Client: What is the target, and where is the site?

Consultant: It is an Rrf2 family transcriptional regulator from Spirochaetota. The site spans a helical surface and the neighbouring strands and loop.

Client: Here is the target sequence: MRITTKGRYALKAILFLAKYHDGSPISIKEISSAEHISPEFLEQLFFKLKKAQIISSVRGPGGGFSLSKDLNTISVKDVFDAVGEGLDLTPCTSCDDDTPACVNQEECLSYDVWKAAADQIQGFFGTLSLKNILDGNVRNFFDPEKELN

And here is the starting minibinder, 64 residues long: PSELGLTEAEERAADRAFERYENEPLPEDDPYYRAARLYMRAPYDGEDADEIIARLRAVLAQIQ

Folding the sequences together gives this model.
């Protein structure tokens, strides 16, 4: 399993937007410079995030992008889904053109293991909000000692 | 109607152009390439937004 540049850069860019938003939209040029993402790739990512209604845009002088939702309502899974970041653990859970599907996939017990693991990972990203990340809570997300404090 | 003022036919053509841009190596002078780039810029380009929309409509007419 590997997170591609789609997911990595989308998350970096939207976190920059979330962290440095001061009531004014932030330009593609500003995000591109700060996060070292080409403007052309960032335009693609933000177009998809906008179509998913995660961000909004403002035209005119001082225009750019801003979040369209509260930080606690935007999950990492929402960002990944918007930009088309897939999370396959093995070829047998993927429609990879280079590898034929396993002929006994429907009765394959090891397939159930990989599917269950992938579901757990997607579930984790679905519960992890941008607010959790900006508050620094990711390291403590599964820490039972945090619950005792 | 779209937030850019495009007709439904224009919006569909723009969406098709973006899909091709994303999935094919188009040359920079290809009308689908130009339409996709203008379409992505139009919602947020502050200095020339109305001009970009006008150019987008002209390019979309070429590929309809």
């Amino acid at each position: 399993m590997r997170i591609t540049t789609k997911g990595r850069y989308a998350l970096k860019a939207i976190l920059f937007l979330a962290k440095y938003h001061d009531g004014s939209p932030i330009s593609i040029k500003e995000i591109s410079s700060a996060e070292h993402i080409s403007p052309e790739f960032l335009e693609q990512l933000f177009f998809k995030l906008k179509k998913a209604q995660i961000i909004s845009s403002v035209r005119g002088p001082g225009g750019g992008f801003s979040l369209s939702k509260d930080l606690n309502t935007i999950s990492v899974k929402d960002v990944f889904d918007a930009v088309g970041e897939g999370l396959d653990l093995t070829p047998c859970t993927s429609c990879d053109d280079d590898t034929p599907a396993c002929v006994n996939q429907e009765e394959c017990l090891s397939y159930d293991v990989w599917k269950a693991a992938a579901d757990q990972i997607q579930g984790f990203f679905g519960t992890l909000s941008l607010k959790n990340i900006l508050d620094g809570n990711v390291r403590n997300f599964f820490d039972p000692e945090k619950e005792l404090n | 109607p779209s937030e850019l003022g495009l007709t439904e036919a224009e919006e569909r053509a723009a969406d098709r152009a973006f899909e091709r841009y994303e999935n094919e190596p188009l040359p920079e002078d290809d009308p689908y390439y130009r339409a996709a780039r203008l379409y992505m810029r139009a919602p947020y380009d502050g200095e020339d937004a109305d001009e970009i929309i006008a150019r987008l409509r002209a390019v979309l007419a070429q590929i309809q």

Consultant: All the structures and binding effects we discuss are computed, not measured. The starting design has no reliably predicted position on the target. Each set of changes is made to the working design, the best so far, and compared with it.

Client: What does D15I/D45P do, in the binder's first helix and a loop?

Consultant: It underperforms in silico. Both changes trade a negative charge for a nonpolar side chain, and proline also restricts the backbone. With no dependable pose before or after, contacts cannot explain the decline.

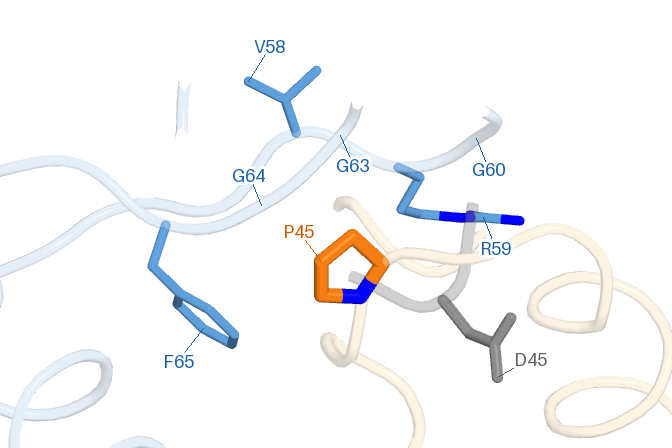
D45P near target Val58, Arg59, Gly60 and Phe65, with the old side chain gray, the new one orange and target residues blue. These views use one predicted model apiece and draw its polar contacts as dashes; the description keeps to bonds found in a majority of the models.

Client: And I53E, in the third helix?

Consultant: Predicted binding is essentially unchanged. A charge replaces a hydrophobic side chain, but the binder's placement stays uncertain. We keep the starting design.

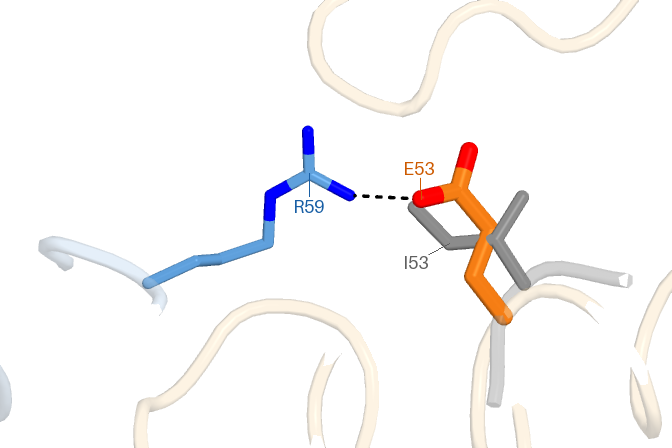
I53E beside target Arg59.

Client: What about R37H, in the second helix?

Consultant: It is predicted to impair binding. Histidine is shorter than arginine and mostly uncharged, but neither version settles on the target, so no lost contact can be blamed.

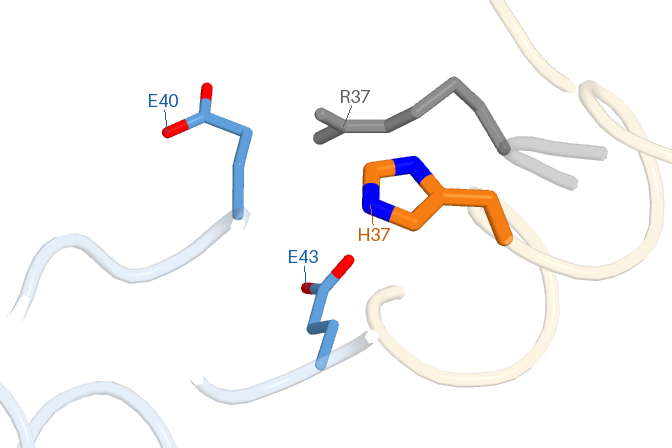
R37H with target Glu40 and Glu43.

Client: How does the loop change D45A fare?

Consultant: It is expected to be a much stronger binder, and becomes the working design. A well-defined pose appears, with the backbone of binder Ala45 hydrogen-bonded to the backbone of target Gly60. My inference is that a small, uncharged side chain lets the loops approach closely, without the cost of burying aspartate's charge or the constraints of proline.

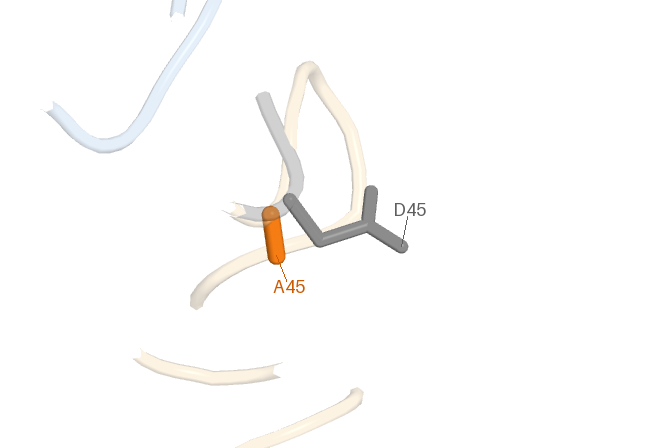
D45A, with no target residue close enough to be drawn.

Client: What happens with E47K, in the same loop?

Consultant: Predicted binding is reduced. Binder Glu47 rests against target Pro61, whereas lysine only grazes Pro61 and Gly60. The looser fit may be responsible, as may a positive charge near a target loop that carries Arg59.

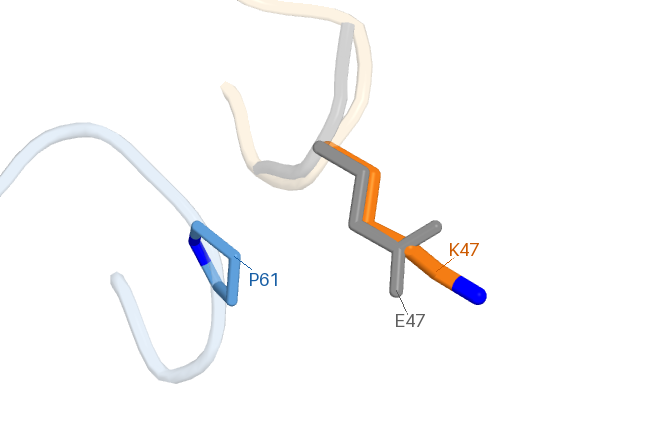
E47K next to target Pro61.

Client: And E47D?

Consultant: It performs about the same in silico, so Glu47 stays. The shorter aspartate hardly reaches target Pro61. Binder Leu4 and Ile53 also lose their packing against target Arg59, as does binder Tyr44 against target Gly64. Since aspartate and lysine both loosen the Pro61 contact, charge seems the likelier explanation for their different outcomes.

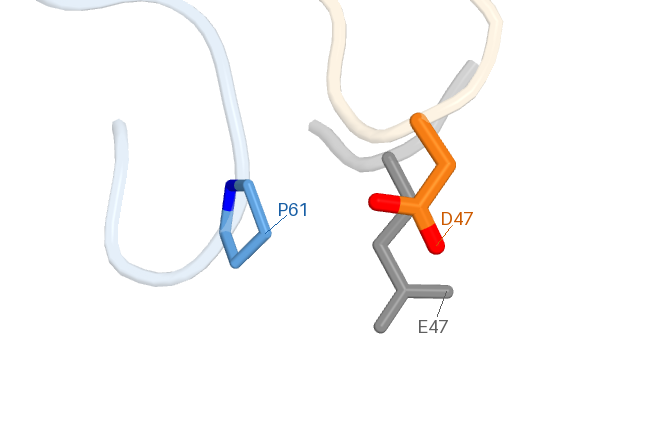
E47D next to target Pro61.

Client: What does Y33K/A45Q give?

Consultant: This design is expected to be a weaker binder. Position 33, in the second helix, has no lasting target contact with either side chain. Binder Gln45 gives up the bond to target Gly60 for a backbone hydrogen bond with Arg59.

Elsewhere, binder Arg41 gains packing with target Glu43, and binder Ala42 a backbone hydrogen bond with Arg59. But binder Glu3 and Leu4 release Arg59, and binder Arg37 loses its salt bridge to Glu43. The larger glutamine may shift the loop, though its effect cannot be separated from that of Lys33.

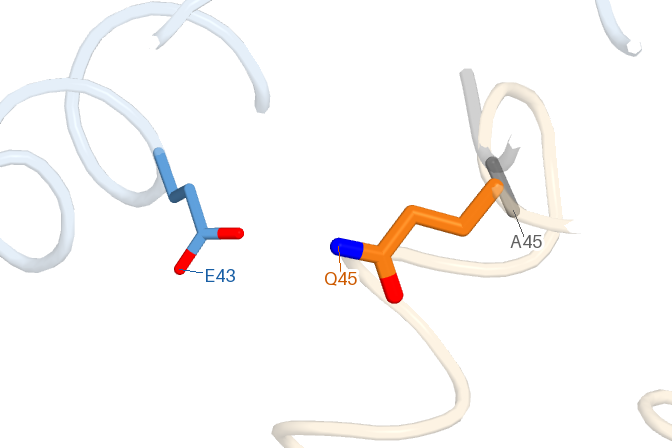
A45Q with target Glu43.

Client: How about F18W/R34L, in the first and second helices?

Consultant: The pair outperforms the working design in silico and is carried forward. Binder Phe18 lies against target Phe47 and Lys48, and tryptophan extends that contact to Lys51. A broader ring suits a patch made of an aromatic group and the hydrocarbon stems of lysines. Position 34 stays out of regular contact, and binder Leu4 loses its packing with target Arg59. Tryptophan is a plausible source of the gain, but neither change is tested alone.

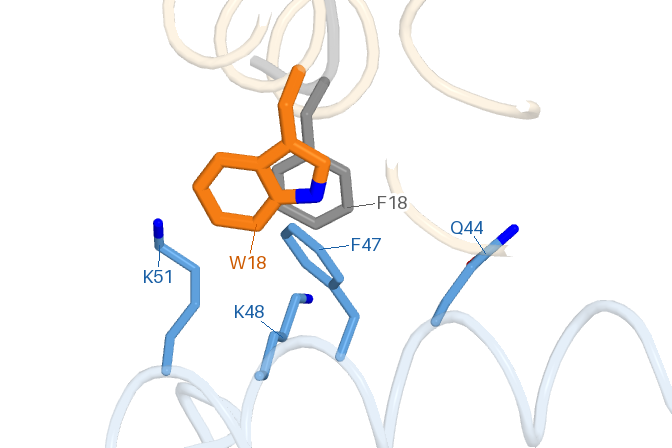
F18W among target Gln44, Phe47, Lys48 and Lys51.

Client: What is the effect of I53D?

Consultant: There is no appreciable change in predicted binding, and it is not adopted here. Binder Ile53 leans on target Arg59, while aspartate forms a salt bridge with it. Binder Ala49 switches from packing against Arg59 to a backbone hydrogen bond, and binder Glu3 loses its own such bond. These exchanges appear to cancel out.

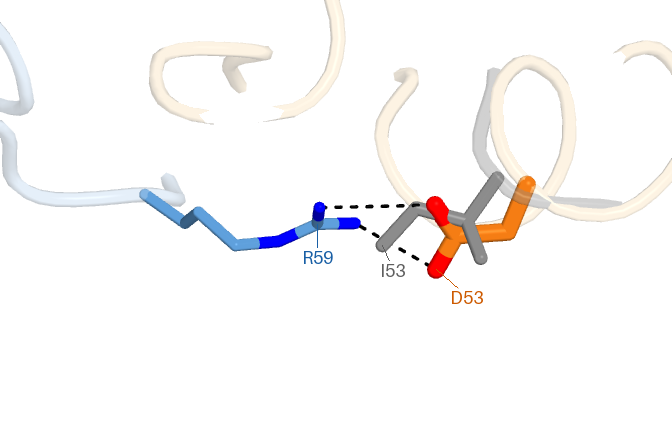
I53D beside target Arg59.

Client: And P43K, just after the second helix?

Consultant: It is predicted to impair binding severely. Binder Pro43 sits against target Lys50 and makes a backbone hydrogen bond with Ser57. With lysine, the pose becomes unreliable. Proline probably holds the loop in shape, whereas lysine frees the backbone and brings a positive charge toward Lys50.

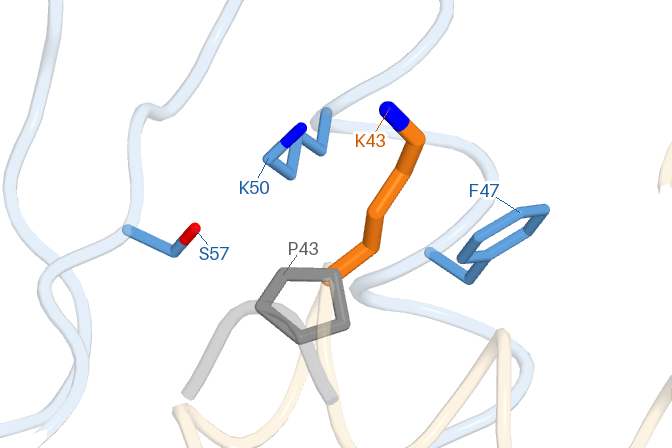
P43K overlaid on the earlier design's pose, with target Phe47, Lys50 and Ser57.

Client: What about Y39N/R41L, both in the second helix?

Consultant: Predicted binding is greatly reduced. Binder Tyr39 packs against target Phe47, and binder Arg41 just brushes target Glu43. The variant has no trustworthy placement. Asparagine removes an aromatic partner for Phe47, and leucine removes a positive charge near an acid. Either or both could matter.

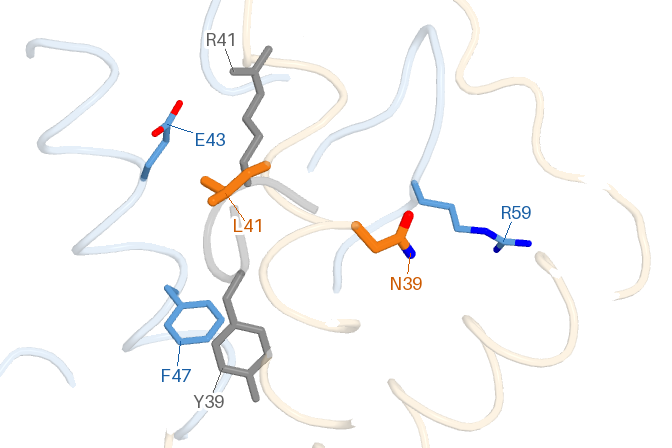
Y39N/R41L with target Glu43, Phe47 and Arg59.

Client: How does Y33F/Y44T come out?

Consultant: It underperforms badly in silico, and no clear pose remains. In the working design, binder Tyr33 only skims target Glu40. Binder Tyr44, in the loop, nestles against target Ile28, Glu43 and Phe65 and hydrogen-bonds to Glu43. Threonine is too short to supply that combination of broad surface and distant hydroxyl. I suspect Y44T, although the pair does not isolate it.

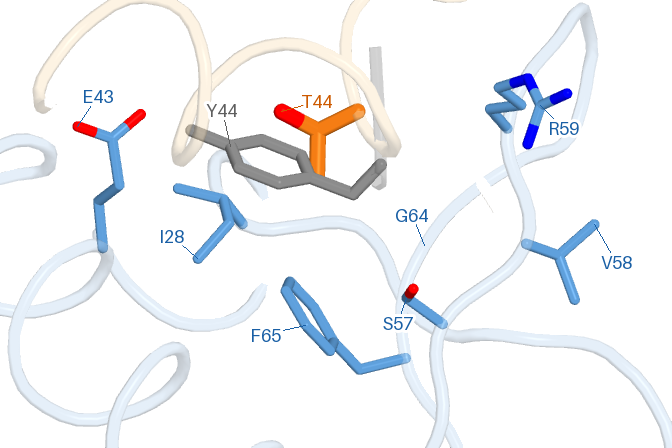
Y44T overlaid on the earlier design's pose, with target residues including Ile28, Glu43 and Phe65.

Client: And the loop changes E3Q/E47W?

Consultant: That design is expected to be a far weaker binder. Binder Glu3 has a salt bridge to target Lys50 and a backbone hydrogen bond with Arg59, while binder Glu47 lies against Pro61. Glutamine cannot form the salt bridge, and tryptophan adds bulk while removing another acid. The pose is no longer secure, and the changes may share the blame.

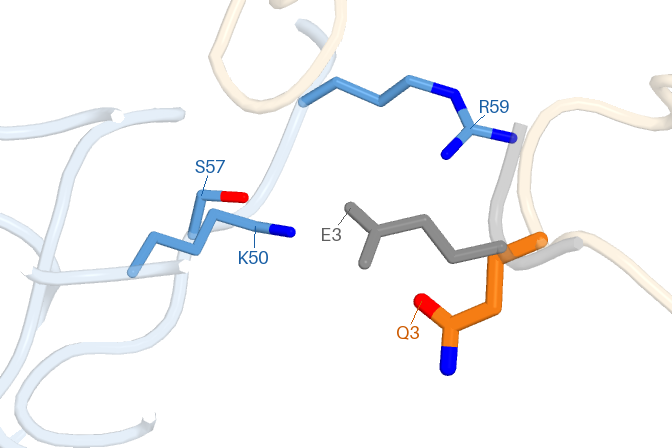
E3Q overlaid on the earlier design's pose, with target Lys50, Ser57 and Arg59.

Client: What does E3P do?

Consultant: Predicted binding drops sharply, and the binder's position becomes uncertain. Proline cannot pair with target Lys50, and its rigid backbone may disturb the bond with Arg59. This single change shows that binder position 3 matters in the predictions. Both replacements there remove the charge, which points to the salt bridge.

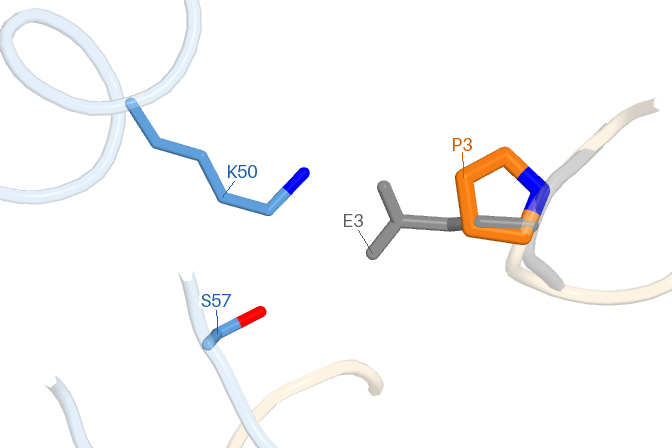
E3P overlaid on the earlier design's pose, with target Lys50 and Ser57.

Client: What about E22Y, in the first helix?

Consultant: A large loss of binding is predicted. Binder Glu22 forms a salt bridge with target Lys48, and with tyrosine there is no convincing pose. An aromatic ring can lie along a lysine, but here it apparently cannot stand in for the opposite charge.

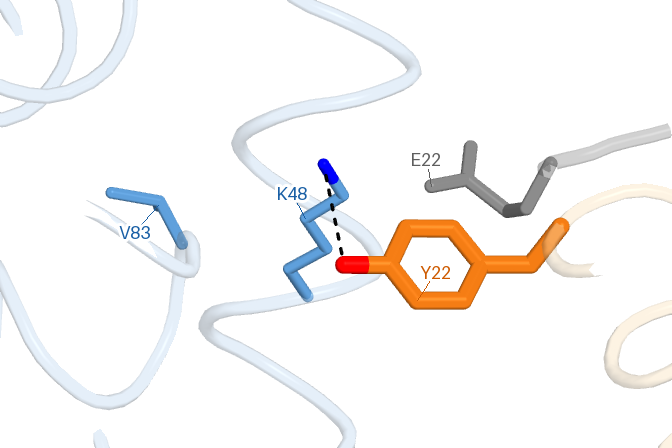
E22Y with target Lys48 and Val83.

Client: How does W18D/E47S perform?

Consultant: It underperforms by a wide margin in silico, leaving the placement unresolved. Binder Trp18 covers target Phe47, Lys48 and Lys51. Aspartate might attract the lysines, but cannot cover that surface. Serine, meanwhile, removes the charge of binder Glu47 and much of its reach toward target Pro61. Losing the ring is a likely cause, though not a proven one.

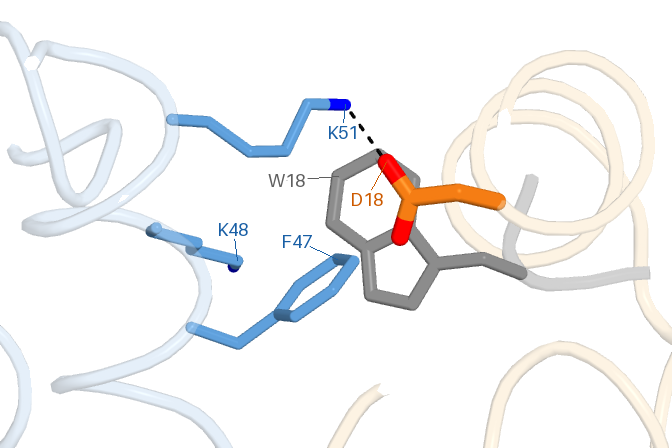
W18D with target Phe47, Lys48 and Lys51.

Client: And D15E/I53D?

Consultant: Predicted binding is improved, and this becomes the working design. Binder Glu15 keeps the salt bridge that aspartate makes with target Lys51. Binder Asp53 again trades packing for a salt bridge with target Arg59. Binder Ala42 and Ala49 gain backbone hydrogen bonds with Arg59, while Glu3 loses its bond and Ala49 its packing there.

Because I53D alone is about neutral, the gain seems to need D15E, by itself or in combination. Glutamate's extra length may reach Lys51 more comfortably, but the contacts do not establish that.

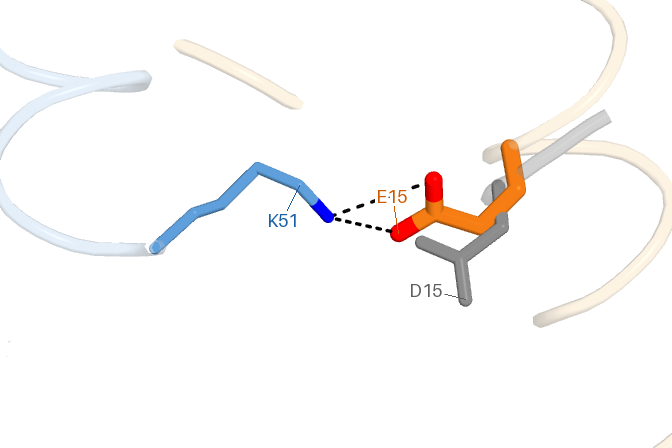
D15E beside target Lys51.

Client: What happens with A42E, at the end of the second helix?

Consultant: It is expected to be a much weaker binder. Binder Ala42 has a backbone hydrogen bond with target Arg59, and glutamate leaves the complex without a credible pose. An acid near arginine sounds attractive, but such a close backbone approach probably leaves little room for a long, charged side chain.

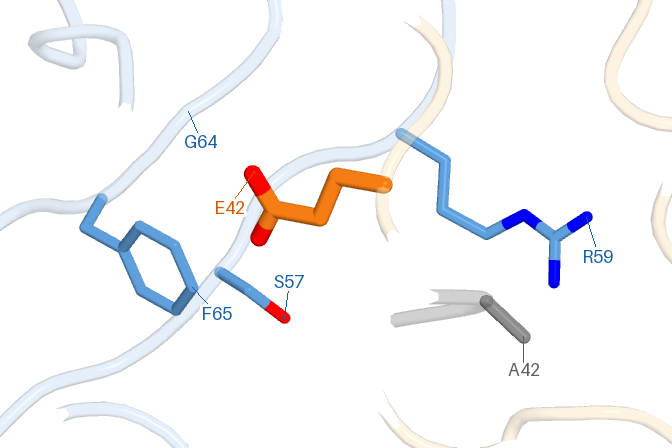
A42E overlaid on the earlier design's pose, with target Ser57, Arg59, Gly64 and Phe65.

Client: And R37K/R41H?

Consultant: The pair is predicted to impair binding substantially. Binder Arg37 lies against target Glu40 and forms salt bridges with Glu40 and Glu43, whereas lysine keeps only the Glu43 bridge. Binder Arg41 also bridges to Glu43, but histidine makes just glancing contact with Glu43 and Arg59. Binder Tyr21 loses its hydrogen bond to Glu40 too. Arginine's broad, charged tip seems better suited to this acidic patch, though the two changes cannot be weighed separately.

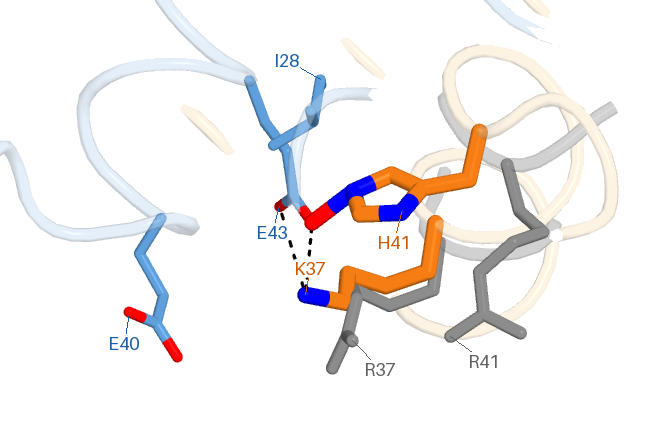
R37K/R41H with target Ile28, Glu40 and Glu43, the old binder overlaid on the new pose.

Client: Which design is best overall?

Consultant: The one carrying D15E/F18W/R34L/D45A/I53D. It far outperforms the start in silico, and its interface is confidently predicted.

Its sequence is: PSELGLTEAEERAAERAWERYENEPLPEDDPYYLAARLYMRAPYAGEDADEIDARLRAVLAQIQ

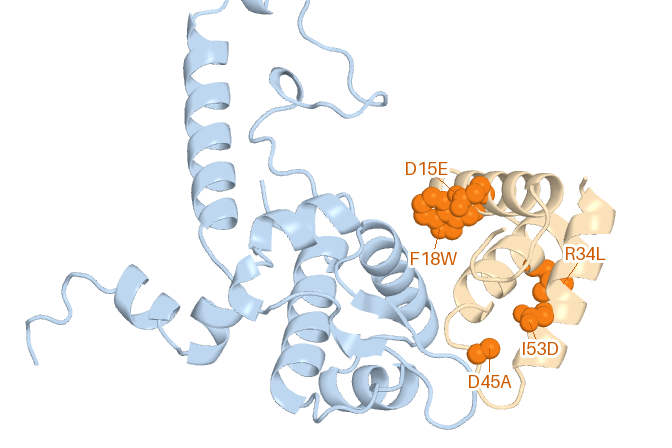
The whole final complex, with the target pale blue, the binder pale orange and side chains that differ from the start as orange spheres.

Client: So what does this target want from a binder?

Consultant: The predictions favor a hydrophobic core with matched charges around it. Binder Trp18, Tyr39 and Met40 gather around target Phe47, and binder Tyr44 lies against target Ile28 and Phe65. Binder Tyr21 hydrogen-bonds to target Glu40 and Gln44, although it and Met40 are never varied.

Acids at binder positions 3, 15 and 22 meet target Lys50, Lys51 and Lys48 respectively, and arginines at 37 and 41 serve the target's Glu40 and Glu43 patch. Binder Asp53 pairs with target Arg59, though isoleucine does about as well.

Along the target's strand and loop, the predictions favor close backbone contact, with alanine at binder positions 42 and 45, proline at 43 and an acid at 47. They disfavor long or charged side chains at 42 and 45, lysine at 43 or 47, shrinking the interface aromatics, and giving up the paired charges.